# Minibinder variants against a Magnetococcus UPF0033 protein

The target is a UPF0033 domain-containing protein from Magnetococcus.

Target sequence: MTTQFALDHITPDHSVDASNLLCPMPILKAESAMMEVKRGGVLEVRATDRGITKDLPAWSDVNGHQFLGFKEEGNLFIGLVRKG

Starting binder: SDFERLVKLFIRFMKPLLKDDDAGMNRLMRRLFKLADGLDIEEAKRYVEENMDREARKNGLSPEHVRKSLLWFLFVVARERAERQ

Backbone model:
């Protein structure tokens, strides 16, 4: 997993806000948003449901994307995924 | 069939998803979980792979997007069943 320092240097091409949504909503919103991201681009997913920490890496793997890691800000999980 | 009903209901769910309408998504997602509760997941996956493109196109939606989203939903249903055992 990429360190938080390295993640701070990545500027996402698109961001989706899934705060206060429960499983599976954050991943479904991420799937929708990823359609707008070019191959090699980075999607940021913001979520408060702790399940995202397992779901986003799994979803990334299944779809051939590269999971880059999570940043945390209070109760907010900020995941970064590079489109494959 | 129950699989056909699942696909049609999921396609109805896709509209609030694409419009980022959280309340609409929540209402339809509850119905989707109820409908899916009794289904054989592997048969549902097979039905989706074979039958969804036409239904998605009829509703002006990207077949690839609908398929990926519905398959992820089925993965969650399967995981929830496994955790109950």
């Amino acid at each position: 997993m990429t360190t938080q320092f390295a993640l701070d240097h990545i500027t996402p091409d698109h961001s989706v806000d899934a705060s206060n949504l429960l499983c599976p909503m954050p991943i479904l919103k991420a799937e929708s948003a990823m359609m707008e991201v070019k191959r090699g681009g980075v999607l940021e997913v913001r979520a408060t449901d702790r399940g995202i920490t397992k779901d986003l890496p799994a979803w990334s793997d299944v779809n051939g994307h590269q999971f880059l890691g999570f940043k945390e800000e209070g109760n907010l999980f900020i995941g970064l995924v590079r489109k494959g | 069939s129950d699989f056909e009903r699942l696909v049609k209901l999921f396609i109805r769910f896709m509209k609030p998803l694409l419009k980022d309408d959280d309340a609409g998504m929540n209402r339809l997602m509850r119905r989707l979980f109820k409908l899916a509760d009794g289904l054989d997941i592997e048969e549902a996956k097979r039905y989706v792979e074979e039958n969804m493109d036409r239904e998605a196109r009829k509703n002006g939606l990207s077949p690839e997007h609908v398929r990926k989203s519905l398959l992820w939903f089925l993965f969650v249903v399967a995981r929830e069943r496994a955790e109950r055992q």

All structures and binding changes described here were computed, and none was measured experimentally.

## 1. S62V

The starting binder served as the first reference, and its loop residue S62 only grazed target M35. Valine there was predicted to diminish binding and was not kept. V62 did pack against M35, so the contacts do not explain the loss; a β-branched residue may have suited the loop poorly.

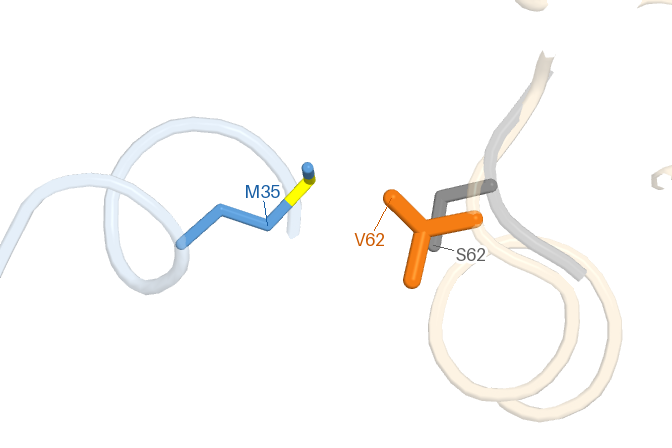
S62V beside target M35, with the old side chain in gray, the new one in orange and the target in blue. Throughout, dashed lines are the polar contacts of just the one model drawn; a bond that most other predictions lack is treated as absent in the text.

## 2. F13R

F13, in binder helix 1, rested against target M25 and L28. With arginine, the binder was far less likely to bind, by the model, and the edit was dropped. No reliable pose emerged, probably because a charged side chain had replaced an aromatic ring on a hydrophobic patch.

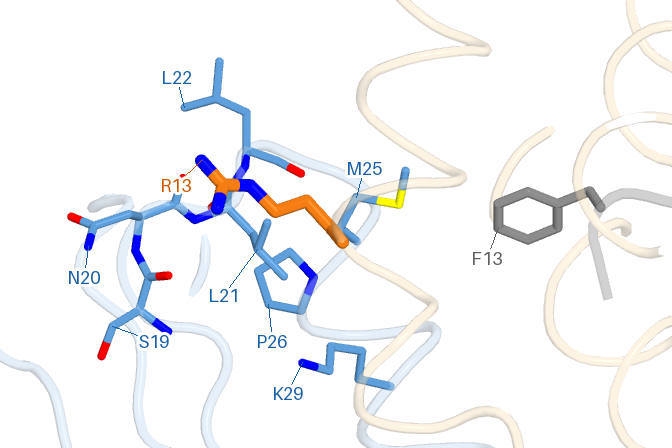
F13R laid onto the earlier design's pose, near target residues including L21, M25 and K29.

## 3. L17E

Binder L17, a turn further along helix 1, lay against target L28 and K29. The modelled interaction got much weaker with glutamate, so leucine stayed. E17 held no stable contact, and the salt bridges from binder D20 and D22 to target K29 disappeared. Binder F10 and N26 picked up contacts elsewhere, suggesting a shifted pose. Leucine's nonpolar surface apparently mattered more than a charge complementary to K29.

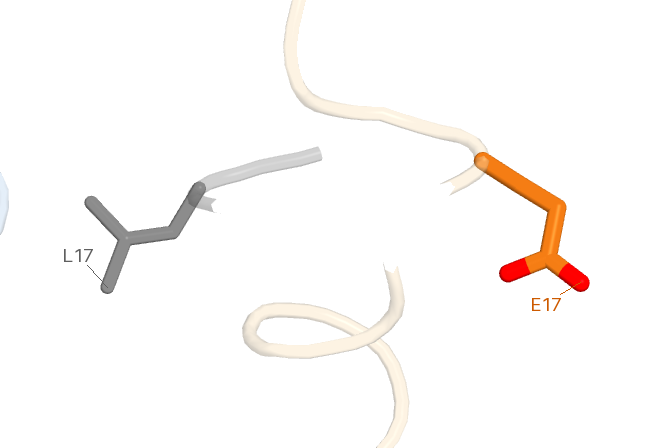
L17E, with the old binder laid onto the new pose and no target residue close enough to draw.

## 4. V76I

In binder helix 4, V76 touched C23 and P24 of a target loop. Isoleucine was predicted to diminish binding and was set aside. I76 kept C23 but lost P24, and binder D22 lost its salt bridge to target K29. The extra methylene may have been too much for a close fit.

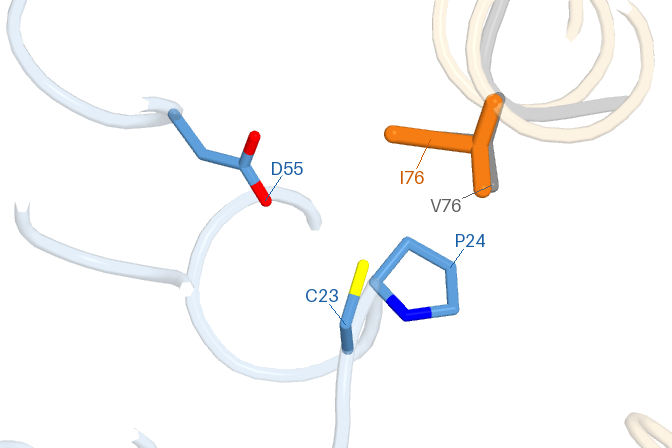
V76I with target C23, P24 and D55.

## 5. S69T

S69, also in binder helix 4, brushed target L28 and E31. Threonine made the modelled interaction much weaker, leaving the reference unchanged. T69 packed on L28, but target K29 lost binder L17, D20 and D22, while binder N26 formed hydrogen bonds to the backbone of target N20 and L22. Branching close to the helix backbone may have nudged the binder out of position.

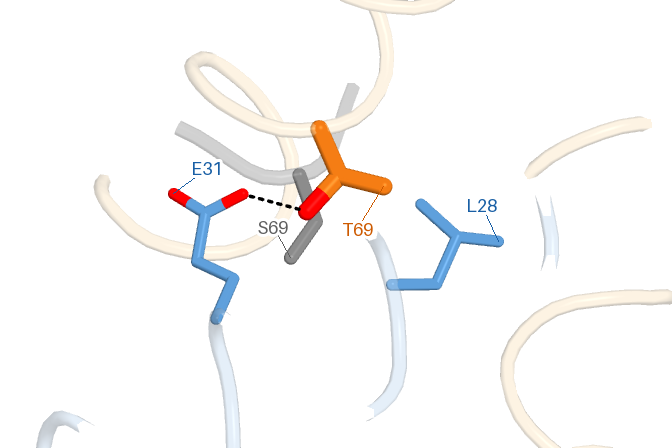
S69T next to target L28 and E31.

## 6. F13L+R79F

Binder F13 covered target M25 and L28, and R79, in helix 4, formed a salt bridge with target D55. The pair was predicted to diminish binding sharply and was discarded. L13 reached only M25, and F79 lay against target K54 with no charge to offer D55. Binder L17 and D20 also lost their contacts. Either edit could have been responsible.

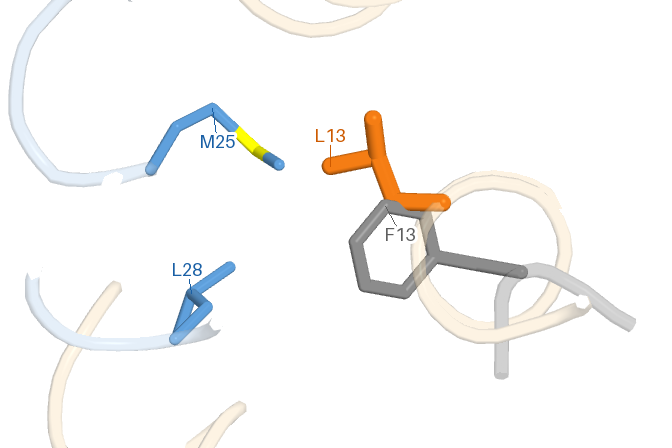
The F13L edit with target M25 and L28.

## 7. S62N

This variant returned to binder S62, at the fringe of target M35. With asparagine, the binder was more likely to bind, by the model, and the variant became the reference. N62 had no lasting contact with the target, so the gain has no direct explanation at the interface. Asparagine tolerates unusual backbone angles and may have suited the loop.

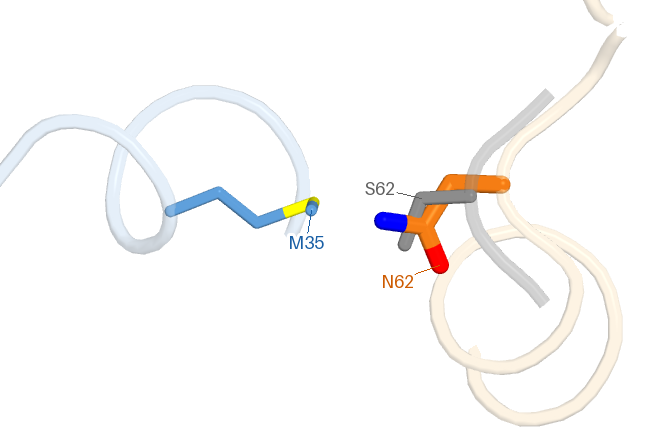
S62N near target M35.

## 8. F13Y+D22E

Binder F13 sat on target M25 and L28, while D22, in helix 2, touched target L21 and paired with K29. Although both edits were conservative, the modelled interaction got far weaker, and neither was kept. Y13 retained only L28, and E22 retained L21 without the salt bridge. A hydroxyl on a hydrophobic patch or a repositioned carboxylate could each have contributed.

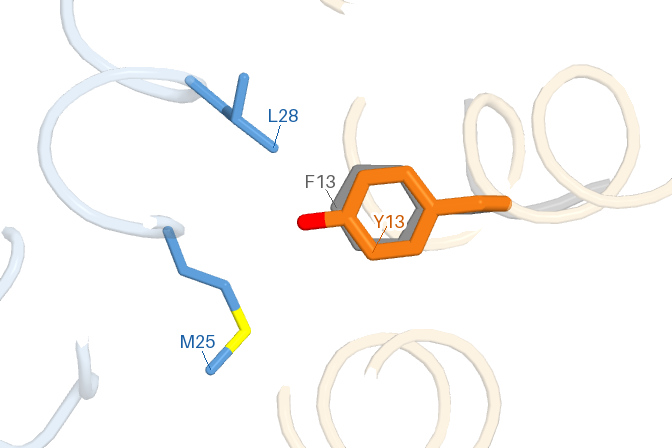
The F13Y edit with target M25 and L28.

## 9. L17R+F33L

Binder L17 contacted target L28 and K29, and F33, in helix 2, lay on target P24. A large drop in binding was predicted, so the reference stood. R17 found no stable partner, L33 merely skimmed target C23, and binder W72 lost target L28. Arginine may have been repelled by K29, and leucine lacks a ring to stack on proline, but the effects were not separated.

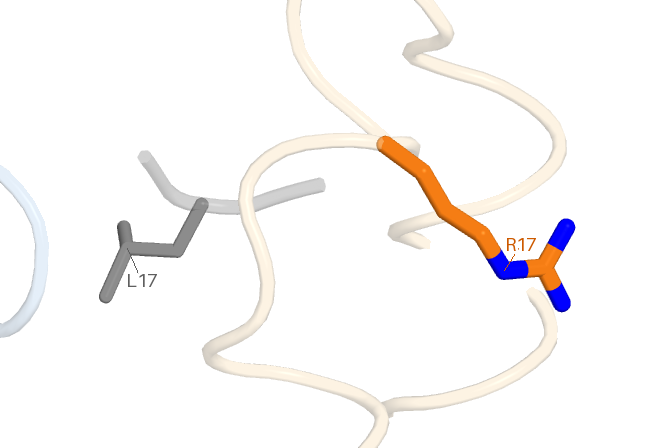
L17R, with the old binder laid onto the new pose and no target residue near enough to show.

## 10. F13L

Here leucine alone replaced binder F13, the ring on target M25 and L28. The variant was much less likely to bind, by the model, and was dropped. As in variant 6, L13 touched only M25, and binder L17 and D20 came away from the target. R79F was therefore not needed for a large predicted loss. Position 13 seemed to require phenylalanine's size and shape as well as its hydrophobicity.

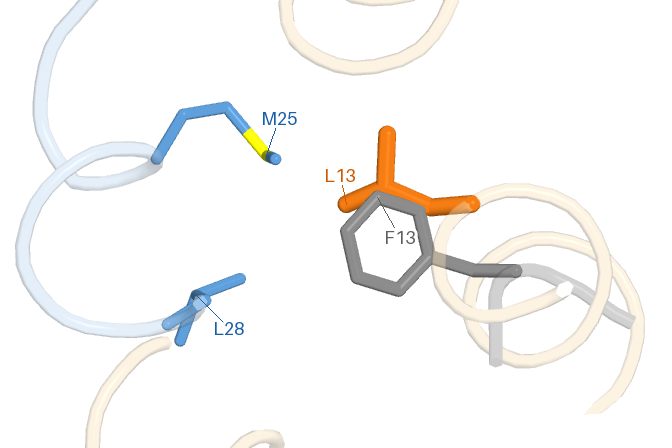
F13L on its own, beside target M25 and L28.

## 11. N26H+H65L

In the reference, N26 of binder helix 2 touched target M25, and H65 of helix 4 touched target S32 and M35. Together the edits were predicted to boost binding, and both joined S62N in the new reference. H26 added target L21 while keeping M25, and L65 packed on E31, S32 and M35. A ring may cover the leucine and methionine better than an amide, and L65 plausibly suits M35, but neither edit can be credited alone.

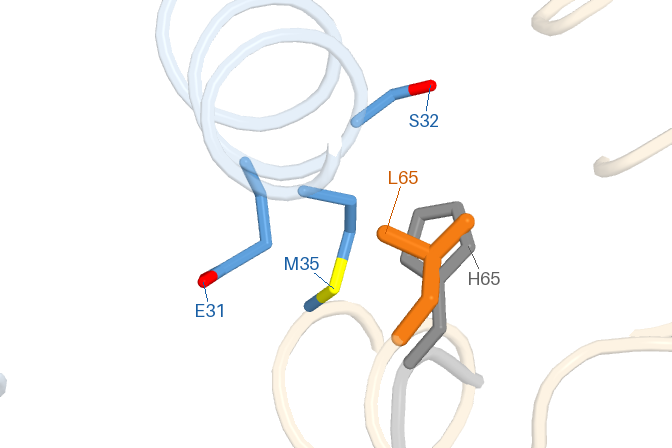
The H65L edit against target E31, S32 and M35.

## 12. N62E+K68Q

Binder N62 was at most in slight contact with target M35, and K68, in helix 4, lay against target E31. The modelled interaction got weaker, and the pair was not adopted. E62 packed on M35, Q68 only brushed target E31 and N63, and binder S69 gained a hydrogen bond to E31. Removing a positive charge and adding a negative one near that glutamate may have been unfavorable.

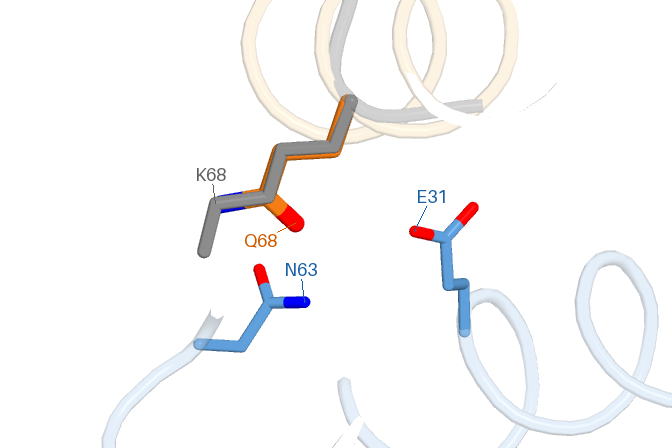
The K68Q edit with target E31 and N63.

## 13. L17S

Serine replaced binder L17, which had rested on target L28 and K29. This was predicted to diminish binding greatly, and leucine was retained. S17 made no consistent contact, binder D20 lost its salt bridge to target K29, and binder M25 and H26 lost some packing. Since serine is uncharged, the shared problem with L17E was probably the missing hydrophobic side chain.

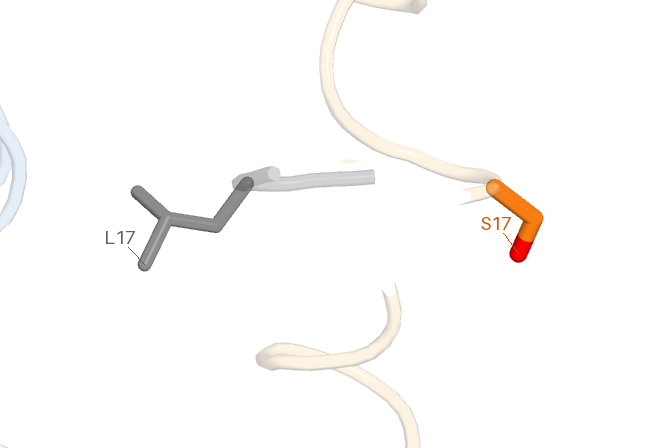
L17S, with the old binder laid onto the new pose and no target residue within drawing range.

## 14. L18F+L65I

L18, in binder helix 1, grazed target S32, while binder L65 spanned target E31, S32 and M35. By the model, this variant was less likely to bind, so it was left behind. F18 packed on S32, and I65 kept S32 and M35 but lost E31. Either isoleucine's different branching or a bulky ring against a small polar residue might account for the decline.

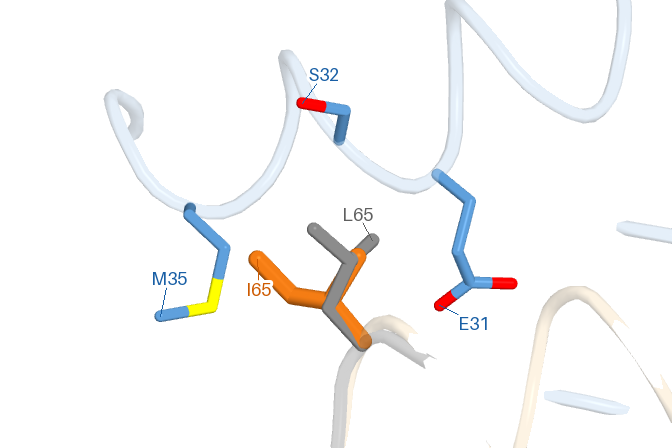
The L65I edit beside target E31, S32 and M35.

## 15. S69N

Asparagine replaced binder S69, which had lightly touched target L28 and E31. The modelled interaction stayed about the same, and the reference kept serine. N69 packed on both residues and formed a hydrogen bond to the L28 backbone. Unlike threonine, asparagine is not β-branched, which may explain why it fitted; the cost of burying its amide may have offset the new contacts.

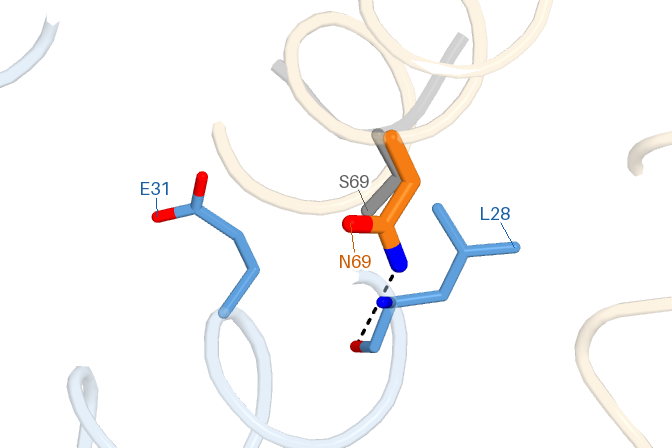
S69N with target L28 and E31.

## 16. L17W+S69F

Binder L17 lay on target L28 and K29, and S69 sat at the edge of L28 and E31. With aromatics at both positions, the modelled interaction got much weaker, and the edits were dropped. W17 kept leucine's partners and F69 packed on L28 and E31, but binder W72 lost L28, L65 lost target S32, and binder M25 lost target L21. Crowding around L28 was a plausible cause.

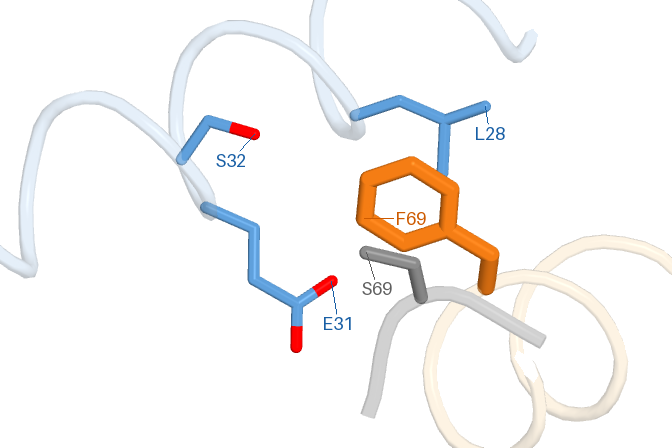
The S69F edit among target L28, E31 and S32.

## 17. L17Y+W72H

Binder L17 touched target L28 and K29, while W72, in helix 4, nestled among target I27, L28, D55, A58 and W59. The pair was predicted to diminish binding severely and was not kept. Y17 had no persistent contact, H72 held only I27, and binder D20 lost its salt bridge to target K29. Histidine probably underfilled the tryptophan's site, though L17Y could also have caused the loss.

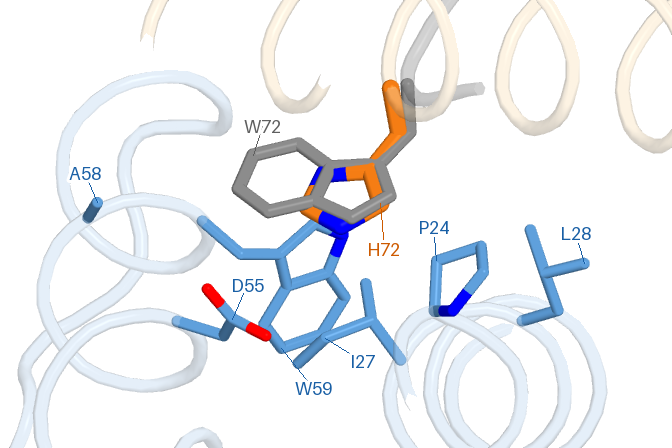
The W72H edit surrounded by target P24, I27, L28, D55, A58 and W59.

## What the predictions favor

The best design was variant 11, carrying N26H+S62N+H65L. It had a confidently modelled interface and was far more likely to bind than the starting design, by the model.

Final binder: SDFERLVKLFIRFMKPLLKDDDAGMHRLMRRLFKLADGLDIEEAKRYVEENMDREARKNGLNPELVRKSLLWFLFVVARERAERQ

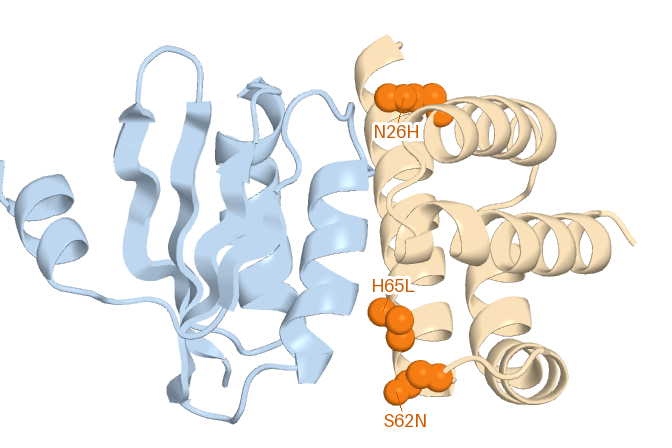
The final complex, with the target in pale blue, the binder in pale orange and the side chains changed from the start as orange spheres.

The predictions favor well-fitted hydrophobic side chains over target P24, M25, I27 and L28. The evidence was clearest for binder F13 and L17, where every single edit caused a large predicted loss. W72 reached from I27 and L28 across to A58 and W59, and F33 and V76 covered P24. Valine was preferred to isoleucine at 76, whereas F33 and W72 were changed only alongside other edits. Binder M25 and M29 added packing on target M25 and were never varied.

Around this core, the model favors binder H26 and L65 as a pair, on target L21 and M25 and on E31 to M35 respectively, with asparagine in the loop at 62. The best design also kept complementary charges: binder D20 with target K29, K68 beside E31, and R79 with D55. The D20 salt bridge vanished in many of the variants predicted to be weakest.

The predictions argue against shrinking or charging binder positions 13 and 17, β-branching at 62 or 69, and adding aromatic bulk on both sides of target L28. An extra contact was not enough in itself, especially when established packing was lost in exchange.